The antibody Fv covered a mixed surface on a cupin domain-containing protein from Catenibacterium: a loop of tryptophan, glycine, lysine and proline, a hydrophobic patch on neighbouring strands, and a scattering of mostly acidic side chains. All structures and binding effects described here were computed, not measured, and may be mistaken.

Target: MNYTLEDIKKQSPYPIGELNTAYAKYFVGNSYLYSINNQEVNISNVTFEPGCRNNWHIHHGAGQILLCTAGRGYYQEWGKPAQELNVGDTVYIAPEIKHWHGAAPESYFVHIAESVPNENASNEWLEAVDEEEYLKLK

Starting design: VH: EVQLVQSGAEVKKPGSSVKVSCKASGGTFSDVYISWVRQAPGQGLEWMGGILPIEDYTNYAQKFQGRVTITADESTSTAYMELSSLRSEDTAVYYCARYDLRRLIIDSWGQGTLVTVSS VL: NFMLTQPHSVSESPGKTVTISCTRSSGSSGRSFVYWYQQRPGSAPTTVIYRSNKRPSGVPDRFSGSIDSSSNSASLTISGLKTEDEADYYCQSDGRRPYHMVFGGGTKLTVL

A model of the two together, with the target as the first chain:
């Protein structure tokens, strides 16, 4: 099922927030960030427009948890098939795993992102997801 | 450590098929992708396809689509590559390679299987 | 949709340093990892560099890998050359499709 902006506004309890310009070069399409908490644990609400996805990347030193709250999206680890994400799904992204995530091609997608701050943590941004392969996910 | 042991050399006629096995010992197929790579005499390495056994998830190079079938048997830790409609240009050494998806490294190569296609 | 170009051959004397280049064609974009494999005659390849600049256990530290993103290329450098380093060397990168391996044409290293 494909979800509109109006749909995800009803499903998500958190604001869409600001356009993600800081990491835009590692994304195709537009995403938005709203900071929920930055004390001890970083928690953000992340909204992806239809077709929006990040590049393949690796989290060094710390993992990330995604709580899917609205719309429909995908998560894929390198070497594995893509996993559809729906409301109520939880994804643990382990450190050192090459992966991407984003919205379905024609649906909005919203998740809460949770991570523990680590001064030695970093992100290694890699190639863009192949567009033809992405569009096959529907 | 993990070793990949492949089946022995084969001599085949044009138009026939060959099935090469690749057995892993000392490890499991968890979070492991098995790639098949061939090398014609005097030539470089050429990727043919691969499989993620725990998902039965296969990928093939376009050049071999329709002629290659890659399978795996988790219970025996064995992967298979079958190439059909053999031609003389399919004469090559066929390698399997074990790709560790968590470390992002090929940590083991099979010894290679020579397939000779001649009339 | 991209190719990896390597010099066909390189040669250098024992004890010296050699660098083998691997250049990605202009028809591709992205920042994929580059891998390097050593293949001695009659033997299977072995990994000498993974994820562009890391060495597997057992590979001497005289082997190193690097990336030059300004020239869209990678390099394998072997210092303190030994006669046993004489082999074919292949670079490889992740393809546009997940799990696709793209190999360079290979470089024959001769140690004279």
């Amino acid at each position: 099922m494909n979800y509109t902006l109006e749909d995800i506004k009803k499903q998500s309890p958190y604001p869409i927030g600001e356009l993600n310009t800081a990491y835009a070069k590692y994304f195709v399409g537009n995403s938005y960030l709203y900071s929920i908490n930055n004390q001890e644990v970083n928690i953000s609400n992340v909204t992806f427009e239809p077709g929006c996805r990040n590049n393949w990347h690796i989290h060094h030193g710390a993992g990330q948890i995604l709580l899917c709250t609205a719309g429909r999206g995908y998560y894929q680890e390198w070497g594995k098939p893509a996993q559809e994400l729906n409301v109520g799904d939880t994804v643990y992204i382990a450190p050192e795993i090459k992966h991407w995530h984003g919205a379905a091609p024609e649906s909005y997608f919203v998740h809460i992102a949770e991570s523990v701050p680590n001064e030695n943590a970093s992100n290694e941004w890699l190639e863009a997801v192949d567009e033809e392969e992405y569009l096959k996910l529907k | 450590e993990v070793q990949l042991v492949q089946s022995g050399a084969e001599v085949k006629k044009p138009g026939s098929s060959v099935k090469v096995s690749c057995k892993a010992s000392g490890g499991t197929f968890s979070d492991v992708y098995i790639s098949w790579v061939r090398q014609a005499p005097g030539q470089g390495l050429e990727w043919m396809g691969g499989i993620l056994p725990i998902e039965d998830y296969t990928n093939y190079a376009q050049k071999f689509q329709g002629r290659v079938t890659i399978t795996a048997d988790e219970s025996t830790s064995t992967a298979y590559m079958e190439l059909s409609s053999l031609r003389s240009e399919d004469t090559a050494v066929y390698y399997c390679a074990r790709y560790d998806l968590r470390r992002l490294i090929i940590d083991s190569w099979g010894q290679g299987t020579l397939v000779t296609v001649s009339s | 949709n991209f190719m990896l170009t390597q010099p066909h051959s390189v040669s250098e004397s024992p004890g010296k340093t050699v660098t083998i280049s691997c250049t990605r064609s202009s028809g591709s974009s992205g920042r994929s990892f580059v891998y390097w494999y050593q293949q001695r005659p009659g033997s299977a390849p072995t990994t000498v560099i993974y994820r562009s600049n890391k060495r597997p256990s057992g590979v001497p530290d005289r082997f190193s890998g690097s990336i030059d993103s300004s020239s869209n290329s990678a390099s394998l450098t072997i210092s303190g050359l030994k006669t046993e380093d004489e082999a074919d060397y292949y670079c490889q990168s992740d393809g546009r499709r997940p799990y696709h391996m793209v190999f360079g044409g290979g470089t024959k290293l001769t140690v004279l």

Residues were numbered sequentially along each chain. Each mutant was made from, and compared with, the working design, meaning the best one so far.

## Mutant 1

Light-chain Arg51 to Leu with Arg96 to Lys greatly reduced predicted binding. Arg51 had formed salt bridges with target Glu96 and Glu124, and Arg96 with target Asp130. Leucine cannot pair with acids, whereas lysine keeps the charge, but the mutant could not be placed reliably and neither edit was tested alone.

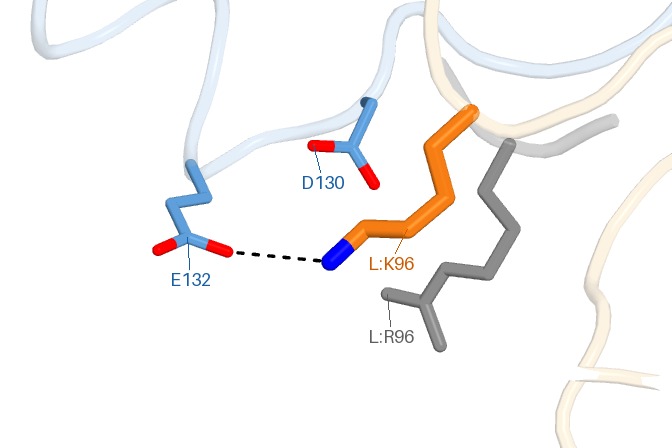
Light-chain Arg96 to Lys, with the old side chain gray, the new one orange, and target Asp130 and Glu132 blue. Dashes in these pictures mark polar contacts in a single prediction; only those that persist from model to model count as bonds in the text.

## Mutant 2

Light-chain Phe33 to Glu was predicted to be highly damaging. The ring had rested against target Ile58, Glu124 and Leu126, and no dependable binding mode emerged without it. A carboxylate probably suited neither the hydrophobic residues nor the nearby acid.

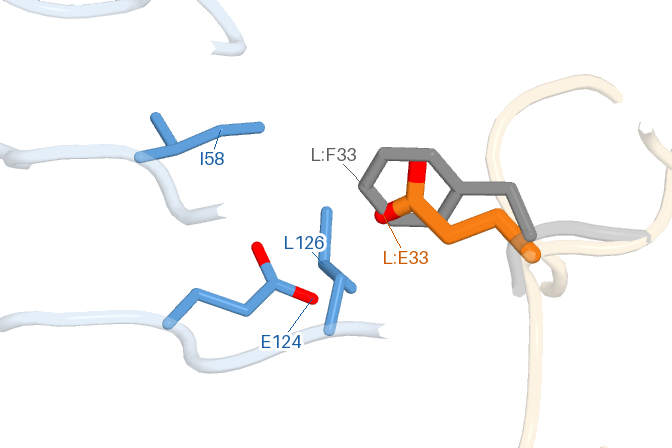
Light-chain Phe33 to Glu, laid onto the earlier design's pose, with target Ile58, Glu124 and Leu126.

## Mutant 3

Heavy-chain Leu52 to Thr with Tyr57 to Gly had a negative predicted effect. Position 52 exchanged contact with target Lys80 for Gly79, while glycine lost the tyrosine's packing against Lys80 and Pro81. A new salt bridge from heavy-chain Glu55 to target Lys80 apparently did not compensate.

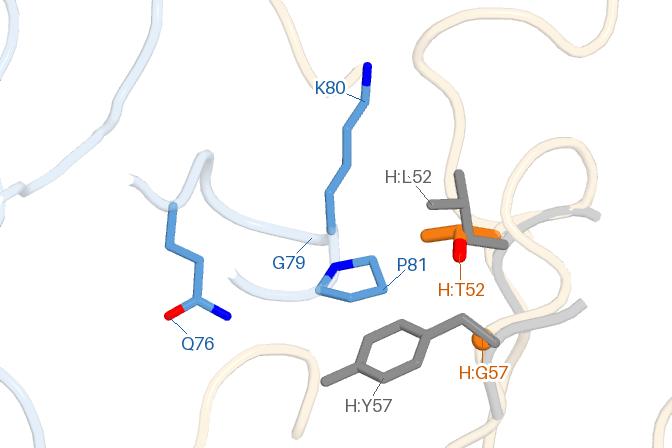
Heavy-chain Leu52 to Thr and Tyr57 to Gly, with target Gln76, Gly79, Lys80 and Pro81.

## Mutant 4

Heavy-chain Leu52 to Asn improved predicted binding and entered the working design. Leucine had leaned on target Lys80, whereas asparagine hydrogen-bonded to the backbone of Gly79. Glycine leaves its backbone accessible, so a short polar partner plausibly suited this loop. Elsewhere, heavy-chain Glu55 replaced Leu101 against target Lys80, and light-chain Arg51 lost its bridge to target Glu96.

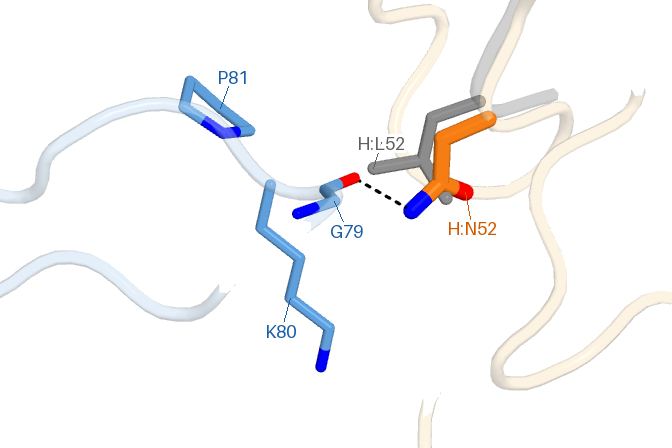
Heavy-chain Leu52 to Asn beside target Gly79, Lys80 and Pro81.

## Mutant 5

With heavy-chain Tyr57 to Thr and Leu101 to Val, the Fv was predicted to bind far worse. Tyrosine had covered target Gly79, Lys80 and Pro81, but threonine made no lasting contact. Valine still reached target Gly79 but not Trp78, and light-chain Arg51 lost its bridge to target Glu124. Together these losses seemed to outweigh new contacts from heavy-chain Tyr99 and Leu104 to target Trp78.

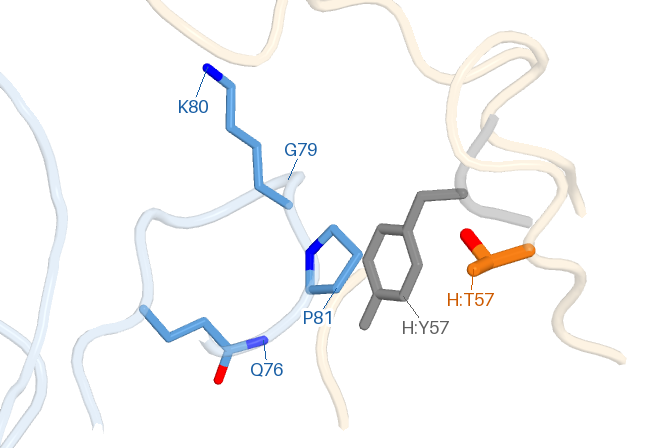
Heavy-chain Tyr57 to Thr beside target Gln76, Gly79, Lys80 and Pro81.

## Mutant 6

Predicted binding was reduced by heavy-chain Tyr57 to Leu with Tyr99 to Met. Leucine retained target Lys80 but lost Gly79 and Pro81, and methionine only grazed target Trp78, where tyrosine had packed. Either missing ring could have contributed.

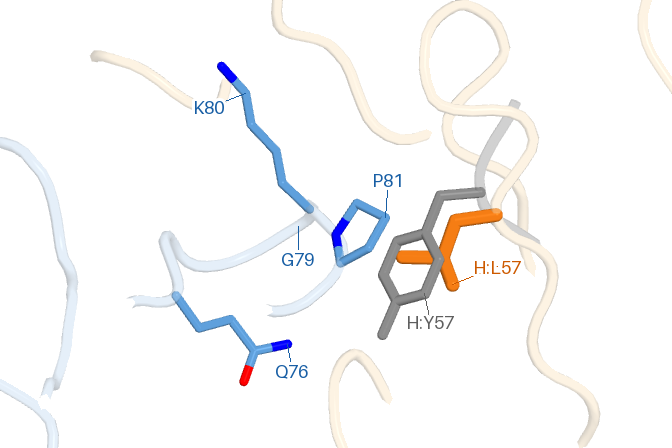
Heavy-chain Tyr57 to Leu beside target Gln76, Gly79, Lys80 and Pro81.

## Mutant 7

Light-chain Tyr99 to Gly was predicted to be advantageous and was carried forward. Tyrosine had packed against target Trp78 and Gly79 and hydrogen-bonded to the backbone of Gly79 and Lys80, whereas glycine scarcely met this loop. Light-chain Pro98 gained contact with target Gln76, and heavy-chain Arg102 lost its packing against target Ile97. The contacts did not explain the gain, though glycine may have let the antibody loop settle more comfortably.

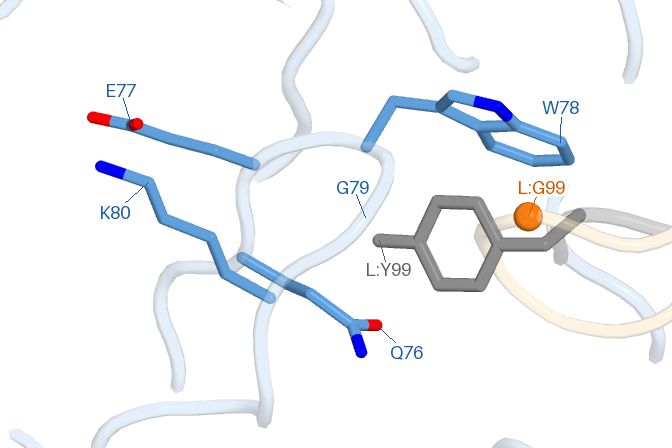
Light-chain Tyr99 to Gly beside target Gln76 through Lys80.

## Mutant 8

Heavy-chain Arg102 to Ser left predicted binding essentially unchanged and was not retained. Both side chains merely brushed target Glu96 and Ile97, suggesting that arginine's length and charge added little.

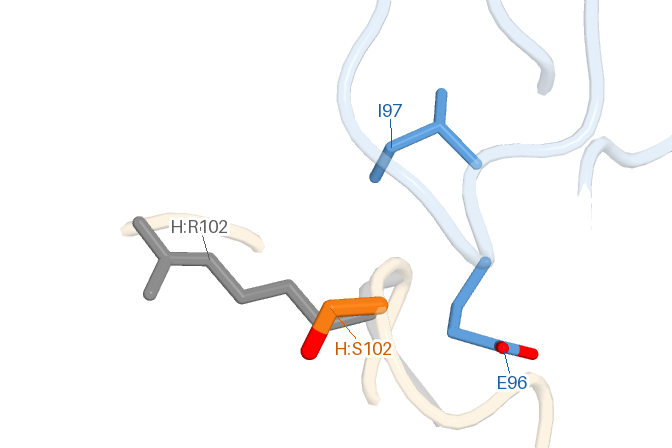
Heavy-chain Arg102 to Ser near target Glu96 and Ile97.

## Mutant 9

Light-chain Ser32 to Asn was predicted to be tolerated, without clear benefit. Asparagine packed against target Glu127, which serine had hardly reached, but the closer contact apparently counted for little. The working design kept serine.

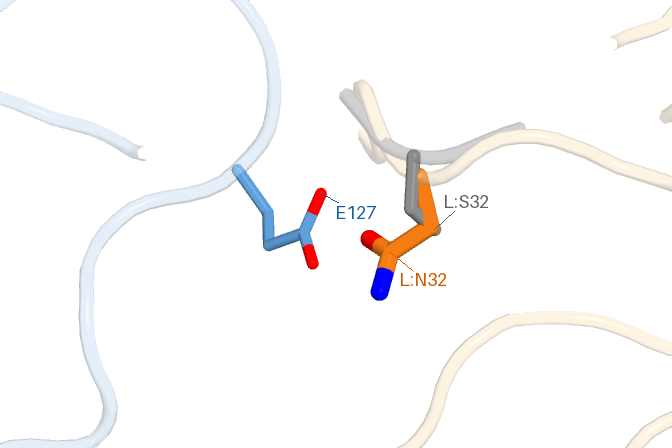
Light-chain Ser32 to Asn near target Glu127.

## Mutant 10

The predicted effect of light-chain Arg31 to Ala was about neutral, so arginine stayed. It had only skimmed target Trp125, Leu126 and Glu127. Alanine lay against Glu127 and formed a backbone-to-backbone hydrogen bond with it, perhaps offset by lost contact between light-chain Pro98 and target Gln76.

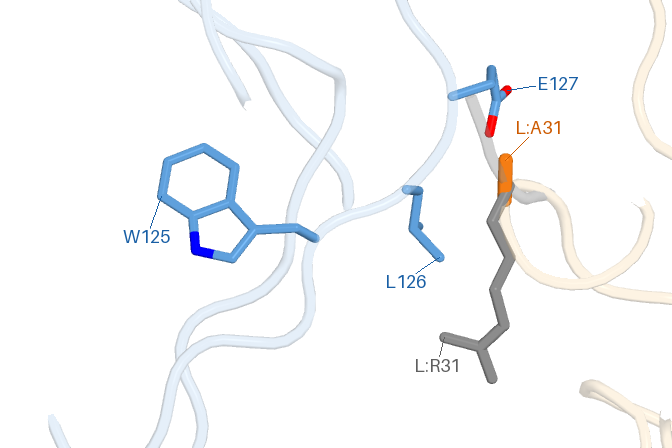
Light-chain Arg31 to Ala near target Trp125, Leu126 and Glu127.

## Mutant 11

Heavy-chain Tyr57 to Asn sharply reduced predicted binding. Asparagine kept contact with target Pro81 but lost Gly79 and Lys80. This edit isolated position 57 and suggested that the broad ring covered the target loop in a way a small amide could not.

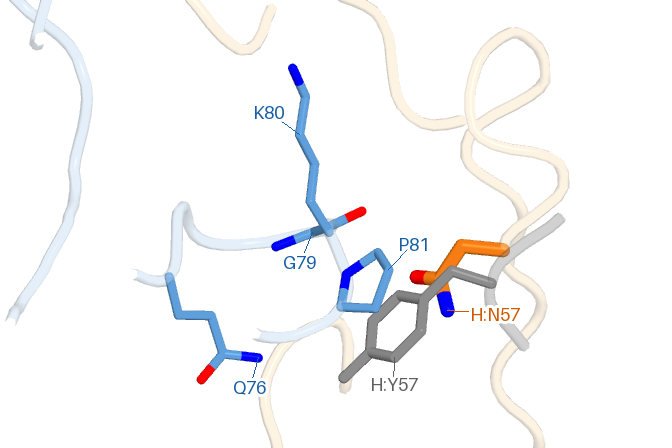
Heavy-chain Tyr57 to Asn beside target Gln76, Gly79, Lys80 and Pro81.

## Mutant 12

Heavy-chain Tyr57 to Leu with light-chain Phe33 to Ala was predicted to be damaging. This time leucine reached target Gly79, Lys80 and Pro81, as tyrosine had. Alanine lost target Ile58 and Glu124 and only grazed Leu126, while light-chain Arg97 lost its salt bridge to target Glu133. Poorer hydrophobic coverage was a plausible cause, but the edits' shares could not be separated.

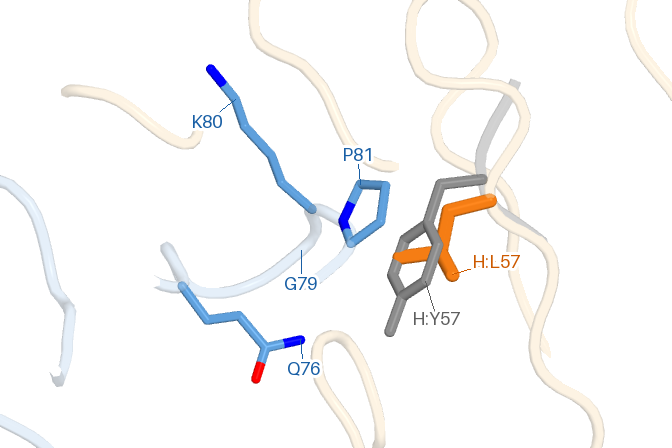
Heavy-chain Tyr57 to Leu with target Gln76, Gly79, Lys80 and Pro81.

## Mutant 13

The mutant combining light-chain Phe33 to Leu and His100 to Glu was predicted to bind better and became the working design. Leucine kept target Leu126 but gave up Ile58 and Glu124, and position 100 remained marginal to target Trp78. Light-chain Arg97 lost both its bridge to target Glu133 and a potentially repulsive approach to target Lys136. These contacts offered no clear explanation, and neither edit could be credited alone.

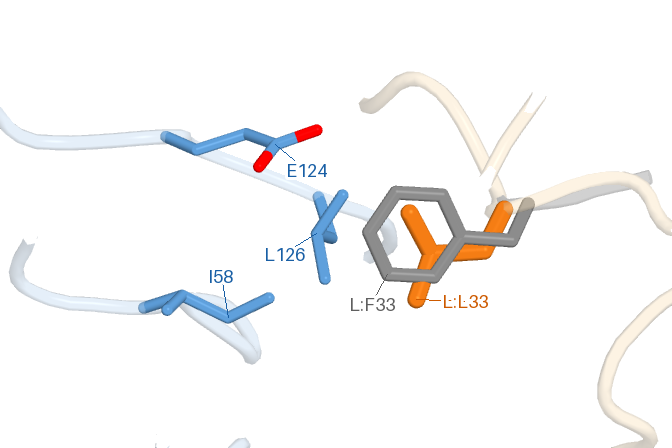
Light-chain Phe33 to Leu beside target Ile58, Glu124 and Leu126.

## Mutant 14

After heavy-chain Asp31 to Gln, predicted binding was about the same, and the edit was set aside. A hydrogen bond replaced the salt bridge to target Lys80, suggesting that a neutral polar partner sufficed.

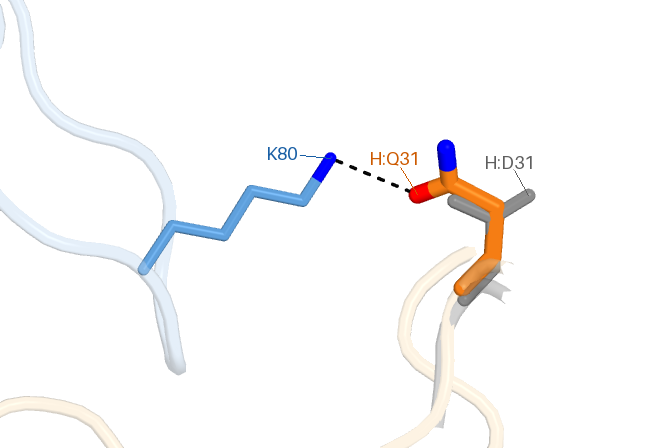
Heavy-chain Asp31 to Gln near target Lys80.

## Mutant 15

Light-chain Arg31 to Ser was predicted to be tolerated but no better, and was not kept. Like arginine, serine made only glancing contact with target Trp125 through Glu127. A new hydrogen bond from light-chain Arg51 to target His60 brought no evident advantage.

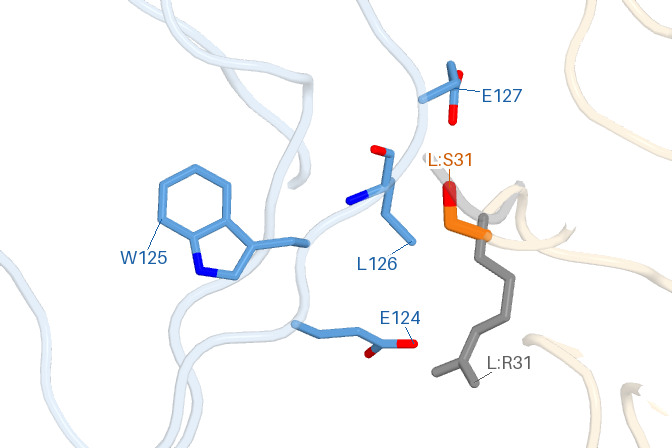
Light-chain Arg31 to Ser near target Glu124 through Glu127.

## Mutant 16

Light-chain Ser32 to Gly had no appreciable predicted effect and was not adopted. Both residues sat at the fringe of target Glu127, so removing the side chain probably cost little.

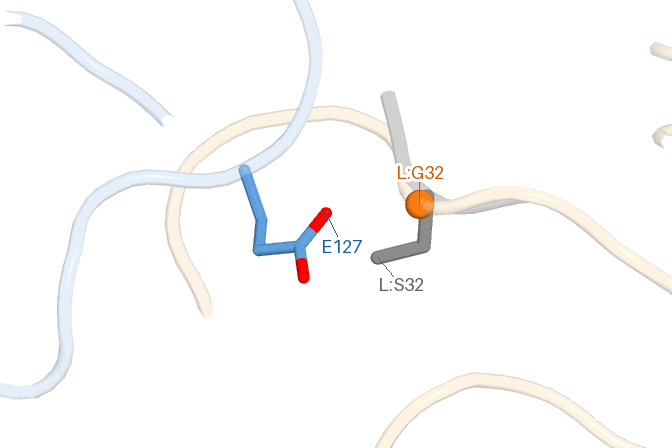
Light-chain Ser32 to Gly near target Glu127.

## Final design and target preferences

Mutant 13 was the best overall and was predicted to bind far better than the start, with a confidently modelled interface. It carried heavy-chain Leu52 to Asn and light-chain Phe33 to Leu, Tyr99 to Gly and His100 to Glu.

Final design: VH: EVQLVQSGAEVKKPGSSVKVSCKASGGTFSDVYISWVRQAPGQGLEWMGGINPIEDYTNYAQKFQGRVTITADESTSTAYMELSSLRSEDTAVYYCARYDLRRLIIDSWGQGTLVTVSS VL: NFMLTQPHSVSESPGKTVTISCTRSSGSSGRSLVYWYQQRPGSAPTTVIYRSNKRPSGVPDRFSGSIDSSSNSASLTISGLKTEDEADYYCQSDGRRPGEMVFGGGTKLTVL

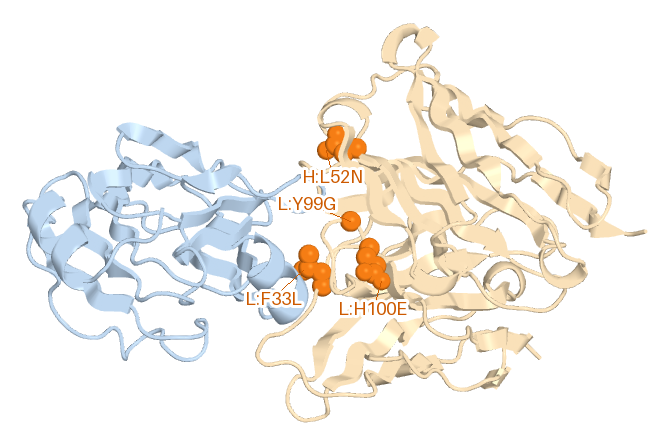
The final complex, with the target pale blue, the binder pale orange, and side chains differing from the start as orange spheres.

Around the target loop from Trp78 to Pro81, the predictions favored tyrosine at heavy-chain 57 for broad coverage and asparagine at heavy-chain 52 for a backbone hydrogen bond. Heavy-chain Leu101 and light-chain Pro98 supplied nonpolar contact with target Trp78, while glycine was preferred to tyrosine at light-chain 99. Against target Leu126, they favored a sizeable hydrophobic residue at light-chain 33, best as leucine accompanied by light-chain Glu100.

The final model also held salt bridges from light-chain Arg51 to target Glu96 and Glu124, light-chain Asp94 to target Lys98, and light-chain Arg96 to target Asp130, although none was tested singly. Heavy-chain 31 and 102 and light-chain 31 and 32 accepted the edits tried. The predictions argued against smaller residues at heavy-chain 57, an acid at light-chain 33, and replacing light-chain Arg51 and Arg96 together with leucine and lysine.